A minibinder against Legionella hydroxyacylglutathione hydrolase

The starting design is a helical minibinder of 65 residues that lays its first and third helices against hydroxyacylglutathione hydrolase from Legionella. Every structure and effect on binding described here comes from computation, not experiment.

Target sequence: MPIIPIPAFTDNYIWVILDKDAGVFDCVDPGDAEPVLQFMQAHQLKLRSILLTHHHHDHIGGVGTLIKHVPTCLVYGPHDPRIPYINHPVKEHQTIHVGRHTFQILFNPGHTSSHISYYEPHEGWLFCGDTLFSAGCGRVFDGTLNELHQSMQLFKSLPPTTKVFCAHEYTLQNLRFARTVEPNNQFTQNYLKKIQTQSTSCTLPSTLEIEQLINPFLRTDAPEVQAYAQHHDATAKDSLDVFRILREQKNKFK

Starting design: SMIAEDLKDEIALAIKVLRQYPIENPEDAKEFKRLIEEFAKNPTIAQLRRIKKRLNKILHKLQHD

Folding the sequences together gives this model.
């Protein structure tokens, strides 16, 4: 598989897309330049392009340094004035070509107002930043809760074999919350045991199929998730209400 | 060196971004002030890496889960 995680900060992944035959790679959300520069030197590969999902510092903080070292680097990202480095801004429904791969740009606000994702339909790759996590979803910052809910529904509509390359290693803590939402969900229980006993620290990629079995933020139509939400707010009546209560309870979860 | 210049540029950016947010946790606010003072005192590369790491931890609390 040509996708490699570069760990950064406490729990970030900078995703590398390898193109060894061309002697290059691309990366997603390089919040820290140093591990990317080290990767370039260790593998003797040139950084071709940067794919940015949103403006938060742990996703863009290394871009300035990287383009200083590689002035030819293409920088894709959303139309957002908070990101000054973008030389190839992209928007919803646009298709871009990165080496031999075709990416469709998805617009998925909520976590932030301008958040985008990169979807490669032939390989089944989704680089979704901080919107969808394994067993969870991002918090709302300068977007809205309704937008975040709609963005999660958009991801739910993609093919179930789609691989999820999200930006943070949150799977274990998210599963601990998910277990409290659906204590009778055997998929969640089994996945939690698997993650707790595996020898590797990286739990990604996930798939949308797995996420629809374990992720309560994608399961607002499931009876046990609805019962959880109604226990905390008896007036909860639709998918958005359930989603809101999940996000509120997760924010309070230790 | 080029490594030191890169780290200084990235620290300066992190400081600029942090100044756009209220730091409500008093211990983090004290830490931010200490890190700025350390940055001003000709830090070594090892000190620059530590300053960068600690600034980014404060930023993480302000922009993430």
């Amino acid at each position: 598989m040509p996708i490699i995680p570069i760990p950064a900060f406490t729990d970030n992944y900078i995703w590398v897309i390898l193109d060894k035959d061309a002697g290059v790679f691309d990366c997603v959300d390089p919040g820290d330049a140093e591990p990317v520069l080290q990767f370039m030197q260790a593998h003797q590969l040139k950084l071709r392009s940067i794919l940015l999902t949103h403006h938060h510092h742990d996703h863009i903080g290394g871009v300035g340094t990287l383009i200083k070292h590689v002035p030819t680097c293409l920088v894709y990202g959303p139309h957002d004035p908070r990101i000054p480095y973008i030389n190839h801004p992209v928007k919803e429904h646009q298709t871009i070509h990165v080496g031999r791969h075709t990416f469709q740009i998805l617009f998925n606000p909520g976590h932030t107002s301008s958040h985008i994702s990169y979807y490669e339909p032939h390989e089944g790759w989704l680089f979704c930043g901080d919107t969808l996590f394994s067993a969870g979803c991002g918090r709302v910052f300068d977007g809205t809760l309704n937008e975040l809910h709609q963005s999660m529904q958009l991801f739910k509509s993609l093919p179930p074999t789609t691989k999820v390359f999200c930006a943070h290693e949150y799977t274990l803590q998210n599963l601990r919350f998910a277990r409290t939402v659906e204590p009778n969900n055997q998929f969640t229980q089994n996945y939690l045991k698997k993650i707790q006993t595996q020898s590797t620290s990286c739990t990604l990629p996930s798939t949308l199929e797995i996420e629809q079995l374990i992720n309560p933020f994608l399961r607002t139509d499931a009876p046990e998730v609805q019962a959880y939400a109604q226990h905390h707010d008896a007036t909860a009546k639709d998918s958005l209400d359930v989603f809101r209560i999940l996000r509120e309870q997760k924010n309070k979860f230790k | 060196s080029m490594i030191a210049e890169d780290l200084k540029d990235e620290i300066a950016l992190a400081i600029k971004v942090l100044r756009q947010y209220p730091i409500e946790n008093p211990e983090d606010a004290k830490e931010f002030k200490r890190l700025i003072e350390e940055f001003a005192k000709n830090p070594t590369i090892a000190q620059l890496r530590r300053i960068k790491k600690r600034l980014n931890k404060i930023l993480h609390k302000l922009q993430h889960d």

On binder helix 1, Met2 and Asp6 meet target His69, Asp6 and Asp9 form salt bridges with target Lys68, and Leu13 rests on target His57. Binder Glu10 hydrogen-bonds to target Thr65, close to the like charge of target Asp32.

On helix 3, binder Arg49 and Lys52 pair with target Glu34 and Asp32, respectively. Binder Asn56, Leu59, Gln63 and His64 follow the target loop from His56 to Asp58, and the terminal Asp65 pairs with target Arg139. Each variant is made from, and compared with, the best design so far, called the working design.

1. With Q63E, the predicted hold on the target is firmer than that of the starting design. Binder Gln63 lies against target His56 and hydrogen-bonds to the His57 backbone. Glutamate keeps both contacts and also packs against target His57, a closer fit that may outweigh repulsion from nearby target Asp58. The mutation is carried forward.

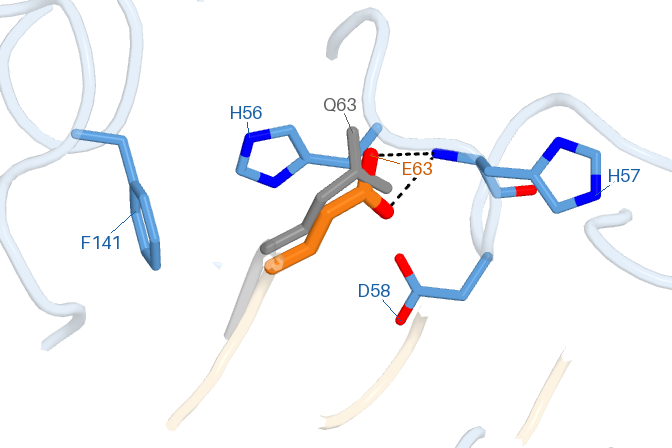
Q63E beside target His56, His57, Asp58 and Phe141, with the old side chain in gray, the new in orange and target residues in blue. Each close-up shows one of several predicted models, with close polar atoms joined by dashes; the text goes by what most predictions agree on, which may be fewer bonds.

2. The E10V, E63M variant is predicted to bind far worse. Two binder carboxylates become nonpolar: one bonded to target Thr65, the other at the target's His56 and His57. No reliable bound structure emerges, so the new contacts are unknown and neither mutation can be blamed alone. Both are dropped.

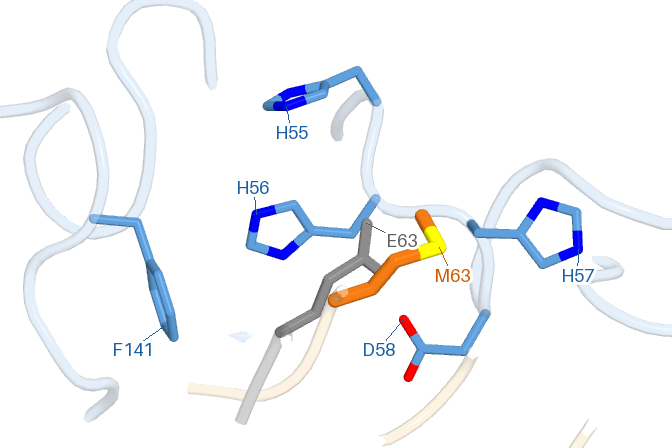
E63M, overlaid on the earlier design's pose, near target His55 to Asp58 and Phe141.

3. With E10L and N56Y on the binder, computed affinity decreases sharply. Binder Tyr56 preserves the asparagine's contact with target Phe9 and its hydrogen bond to target His57. Binder Leu10, however, cannot hydrogen-bond to target Thr65 and only grazes the surrounding surface, making it the likelier cause. The working design stands.

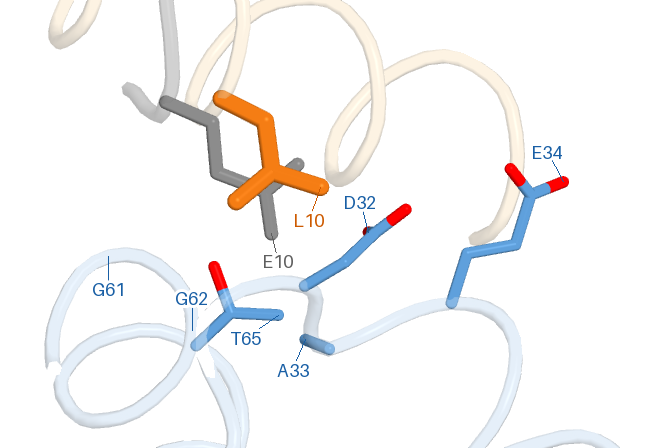
E10L among target Asp32, Ala33, Glu34, Gly61, Gly62 and Thr65.

4. Upon A14L and E63Q, the complex is expected to form about as readily. Binder Leu14 packs against target His57, which alanine hardly reached, and binder Val17 joins it. Meanwhile binder Gln63 withdraws from the loop, and binder Asn56 loses its hydrogen bond to target His57. Gains and losses may cancel, and neither mutation is kept.

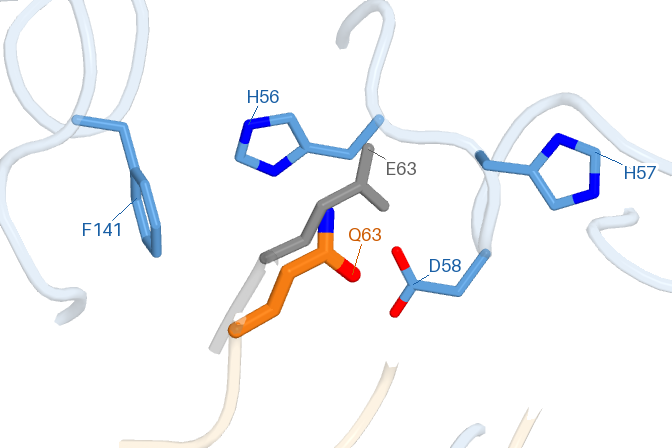
E63Q beside target His56, His57, Asp58 and Phe141.

5. For Y21R with E63R, modelled binding is essentially steady. Binder residue 21 gives up a marginal contact with target His56. Binder Arg63 leaves that loop to lie against target Tyr170, its backbone bonding to target Arg139. New contacts from binder His60 to target Phe9 and His57 may help offset hydrogen bonds lost elsewhere. The working design is unchanged.

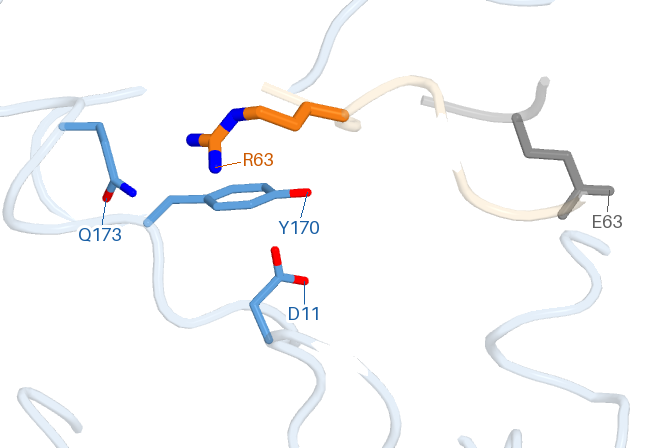
E63R near target Asp11, Tyr170 and Gln173, with the old binder overlaid on the new pose.

6. Judged against the working design, the L13G, H64S variant's predicted hold is neither firmer nor looser. The smaller residues largely surrender the packing of binder Leu13 on target His57 and of binder His64 on target Asp58 and His168. In possible compensation, binder Ala14 meets target His57 and the backbone of binder Glu63 bonds to target His56. The pair is not retained.

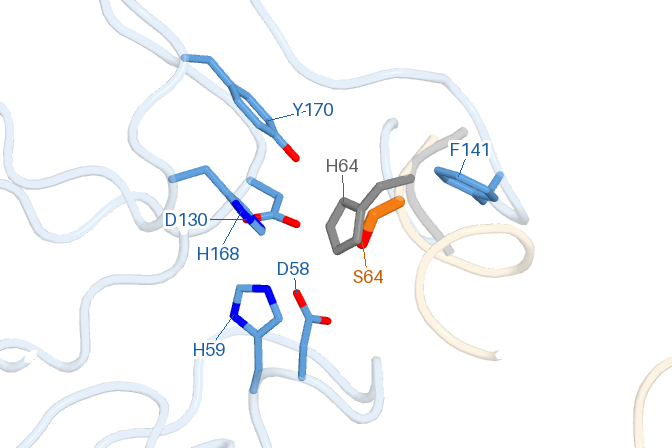
H64S among target Asp58, His59, Asp130, Phe141, His168 and Tyr170.

7. The E10L, H60K variant binds far worse in the model. The mutations remove the binder side chains that hydrogen-bond to target Thr65 and Asp11, respectively, and the binder can no longer be placed with confidence. Loss of binder Glu10 is again suspect, although the lysine may contribute. Both are discarded.

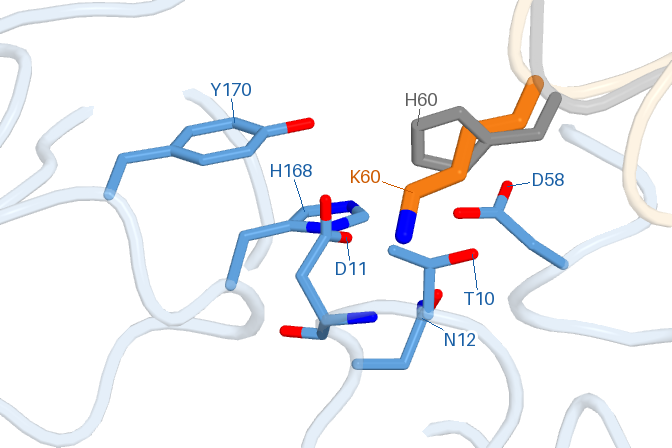
H60K, overlaid on the earlier design's pose, near target Asp11, Asp58, His168 and Tyr170.

8. With M2Q and L59I on the binder, predicted affinity increases. Binder Gln2 lies against target His69 as methionine did, and binder Ile59 takes over the leucine's contact with target His57. The backbone of binder Asp65 loses a hydrogen bond to target Arg139. These contacts do not explain the gain or show which mutation supplies it. Both enter the working design.

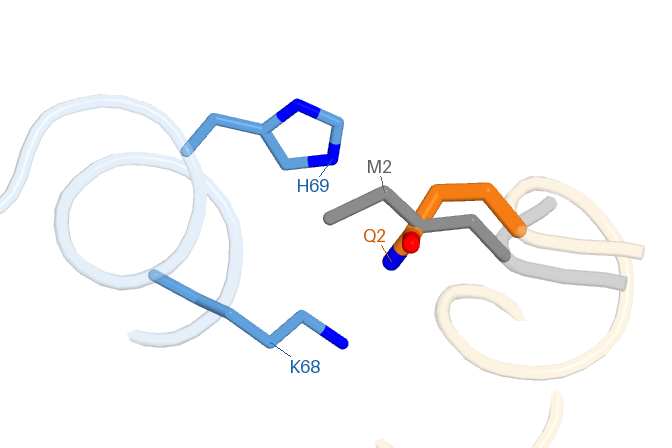
M2Q beside target Lys68 and His69.

9. Upon L18A and H60F, the complex is predicted to form more readily. Binder residue 18 has no lasting target contact in either form. Binder Phe60 settles against target Asp58 and His168, which histidine only brushed, while binder His64 trades its hydrogen bond to target Asp58 for one to Asp130 and meets target His56. The larger ring plausibly fills the space better, though its effect is not isolated. Both mutations are carried forward.

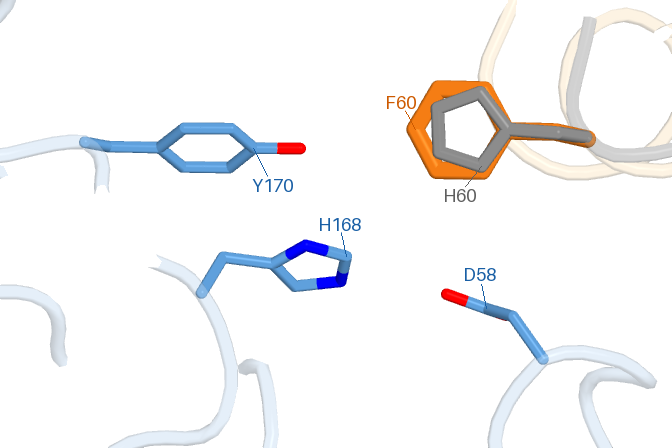
H60F beside target Asp58, His168 and Tyr170.

10. For K52Y with E63F, computed binding is much lower. Binder Tyr52 exchanges a salt bridge with target Asp32 for a hydrogen bond to target His57. Binder Phe63 touches target His56 and Phe141 but lacks the glutamate residue's hydrogen bonds to the loop. The binder shifts, suggesting that one or both original residues help to position it. Neither mutation is kept.

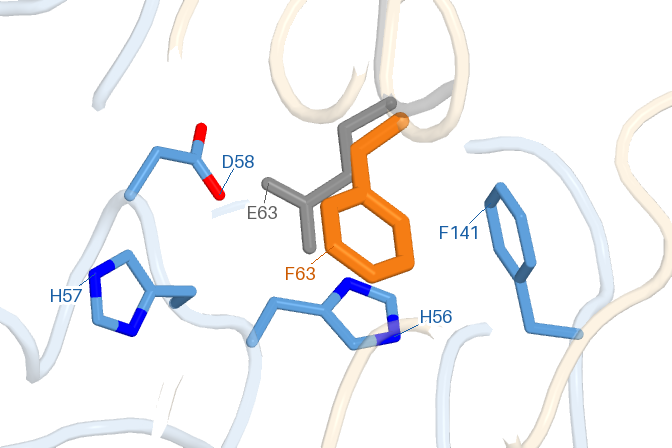
E63F near target His56, His57, Asp58 and Phe141, with the old binder overlaid on the new pose.

11. The R49H variant's modelled hold is about as firm as that of the working design. Binder Arg49 forms a salt bridge with target Glu34, which the shorter histidine scarcely reaches. Since this is the only mutation, that ion pair appears to contribute little. Arginine stays.

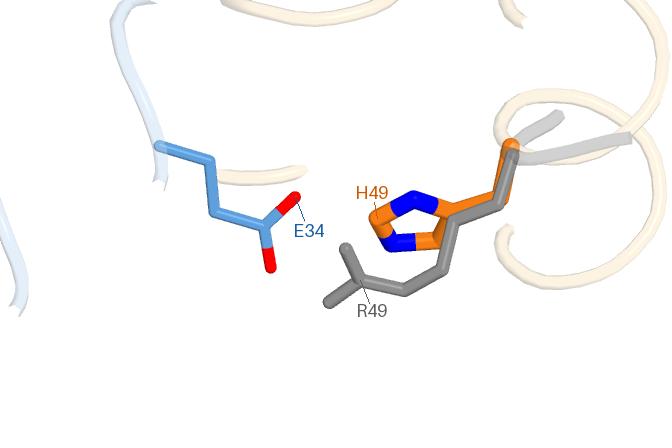
R49H beside target Glu34.

12. The A14Y, I59D variant is expected to bind far worse. Binder Tyr14 gains packing against target His57, but binder Asp59 loses the isoleucine's contact with that residue. The binder moves, separating its Tyr21 from target Phe141 and its Phe60 from target Asp58. A charge at a packing position, the bulk of tyrosine, or both may be responsible. The pair is set aside.

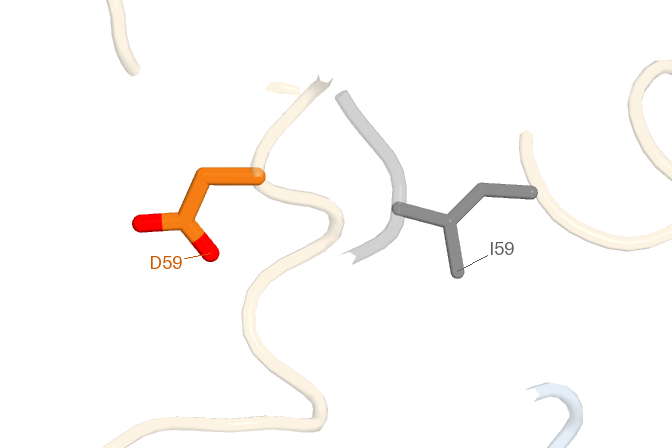
I59D, with the old binder overlaid on the new pose and no target residue near enough to draw.

13. With E10L and A14S on the binder, predicted affinity falls steeply, and no dependable bound arrangement is found. Serine is a small change at a position that only skims target His57, whereas leucine removes the hydrogen bond to target Thr65. The repeated penalty alongside different partner mutations points to the loss of binder Glu10. The working design stands.

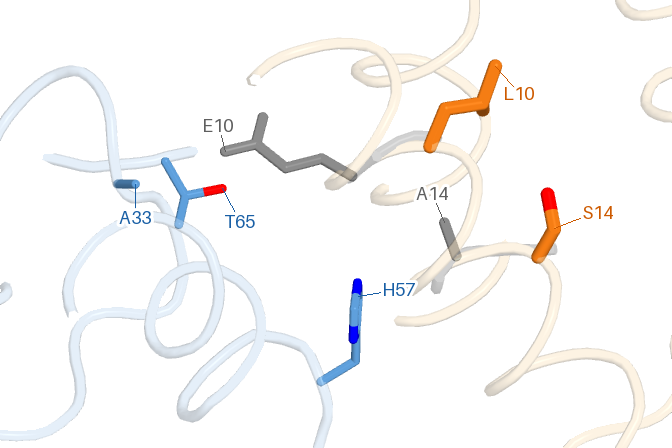
E10L and A14S, overlaid on the earlier design's pose, near target Ala33, His57 and Thr65.

14. Upon Y21L and H64Y, the modelled complex forms far less readily. In the working design, binder Tyr21 rests on target Phe141, and binder His64 contacts target His56 and Asp130. The variant's placement is uncertain. Both positions accepted other residues in an earlier working design, so crowding by binder Tyr64 is one possibility, and greater reliance on these contacts is another. Neither mutation is adopted.

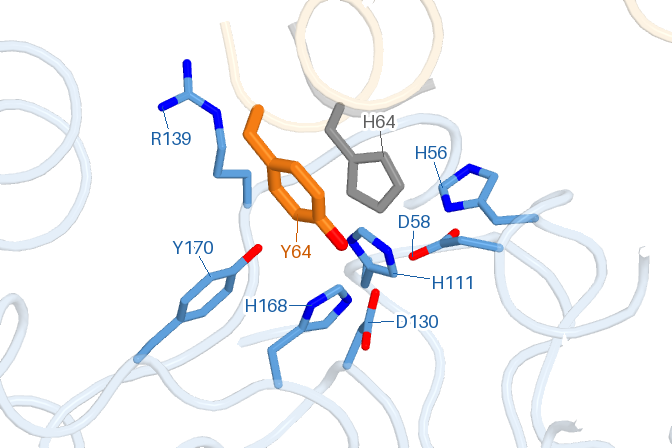
H64Y, overlaid on the earlier design's pose, among target residues including His56, Asp58, His111 and Asp130.

15. For A12K, predicted binding is about steady. Neither alanine nor lysine at binder position 12 makes a persistent contact with the target, which probably explains why the added length and charge matter so little. Alanine is retained.

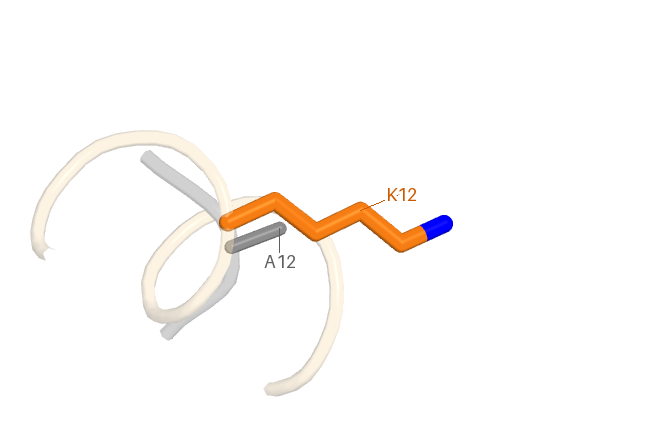
A12K, with no target residue near enough to draw.

16. Judged against the working design, the I59S variant's predicted hold is looser. Binder Ser59 still touches target His57, but it offers the ring less nonpolar surface than isoleucine does, and binder His64 loses its hydrogen bond to target Asp130. A larger aliphatic side chain here may also steady the end of the helix. Isoleucine stays.

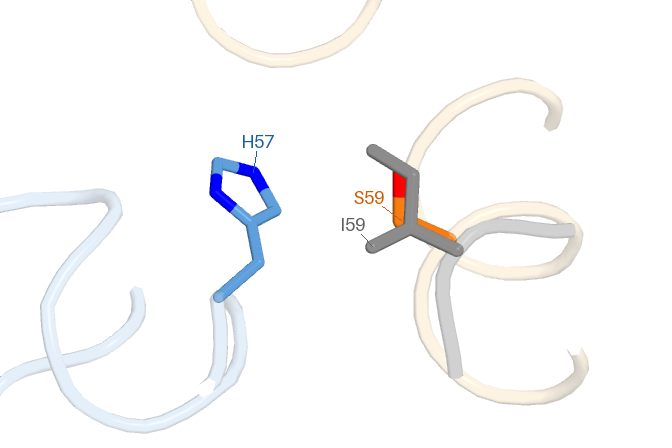
I59S beside target His57.

The best design overall is variant 9, which carries M2Q, L18A, L59I, H60F and Q63E. It is predicted to bind far better than the starting design, and its interface is modelled with confidence.

Final design: SQIAEDLKDEIALAIKVARQYPIENPEDAKEFKRLIEEFAKNPTIAQLRRIKKRLNKIIFKLEHD

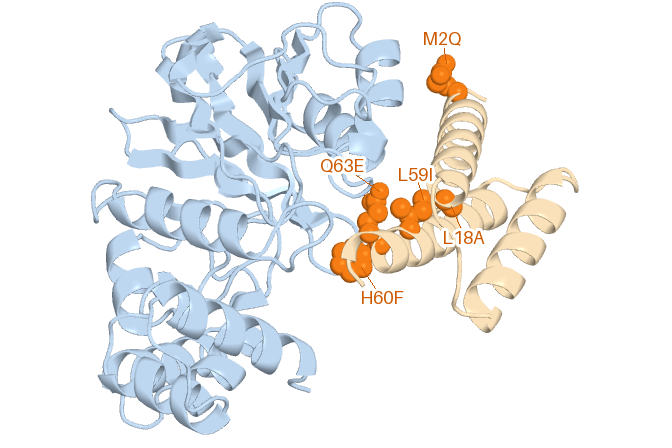
The final complex, with the target in pale blue, the binder in pale orange and side chains that differ from the start as orange spheres.

The predictions favor a binder that surrounds the target loop from His56 to Asp58 while keeping polar contacts along the neighboring target helix. On that helix, the strongest evidence is for binder Glu10, bonded to target Thr65. Every variant lacking it fares far worse, although it is never mutated alone. Binder Asp6 and Asp9 complement target Lys68, but their importance is untested.

At the loop, the models favor an aliphatic residue such as isoleucine at binder position 59, which joins binder Leu13 and Val17 around target His57. They prefer glutamate to glutamine at binder position 63, though other polar residues are tolerated when contacts rearrange. Binder Phe60, introduced together with L18A, supplies aromatic packing against target Asp58 and His168. Binder Lys52, Asn56 and His64 add polar links to target Asp32, His57 and Asp130, respectively, while binder positions 12 and 49 show room for change.

The predictions argue against nonpolar replacements for binder Glu10 and small polar or acidic residues at position 59. On the less direct evidence of paired mutations, they also discourage nonpolar residues at binder position 63 and tyrosine at positions 14, 52 and 64.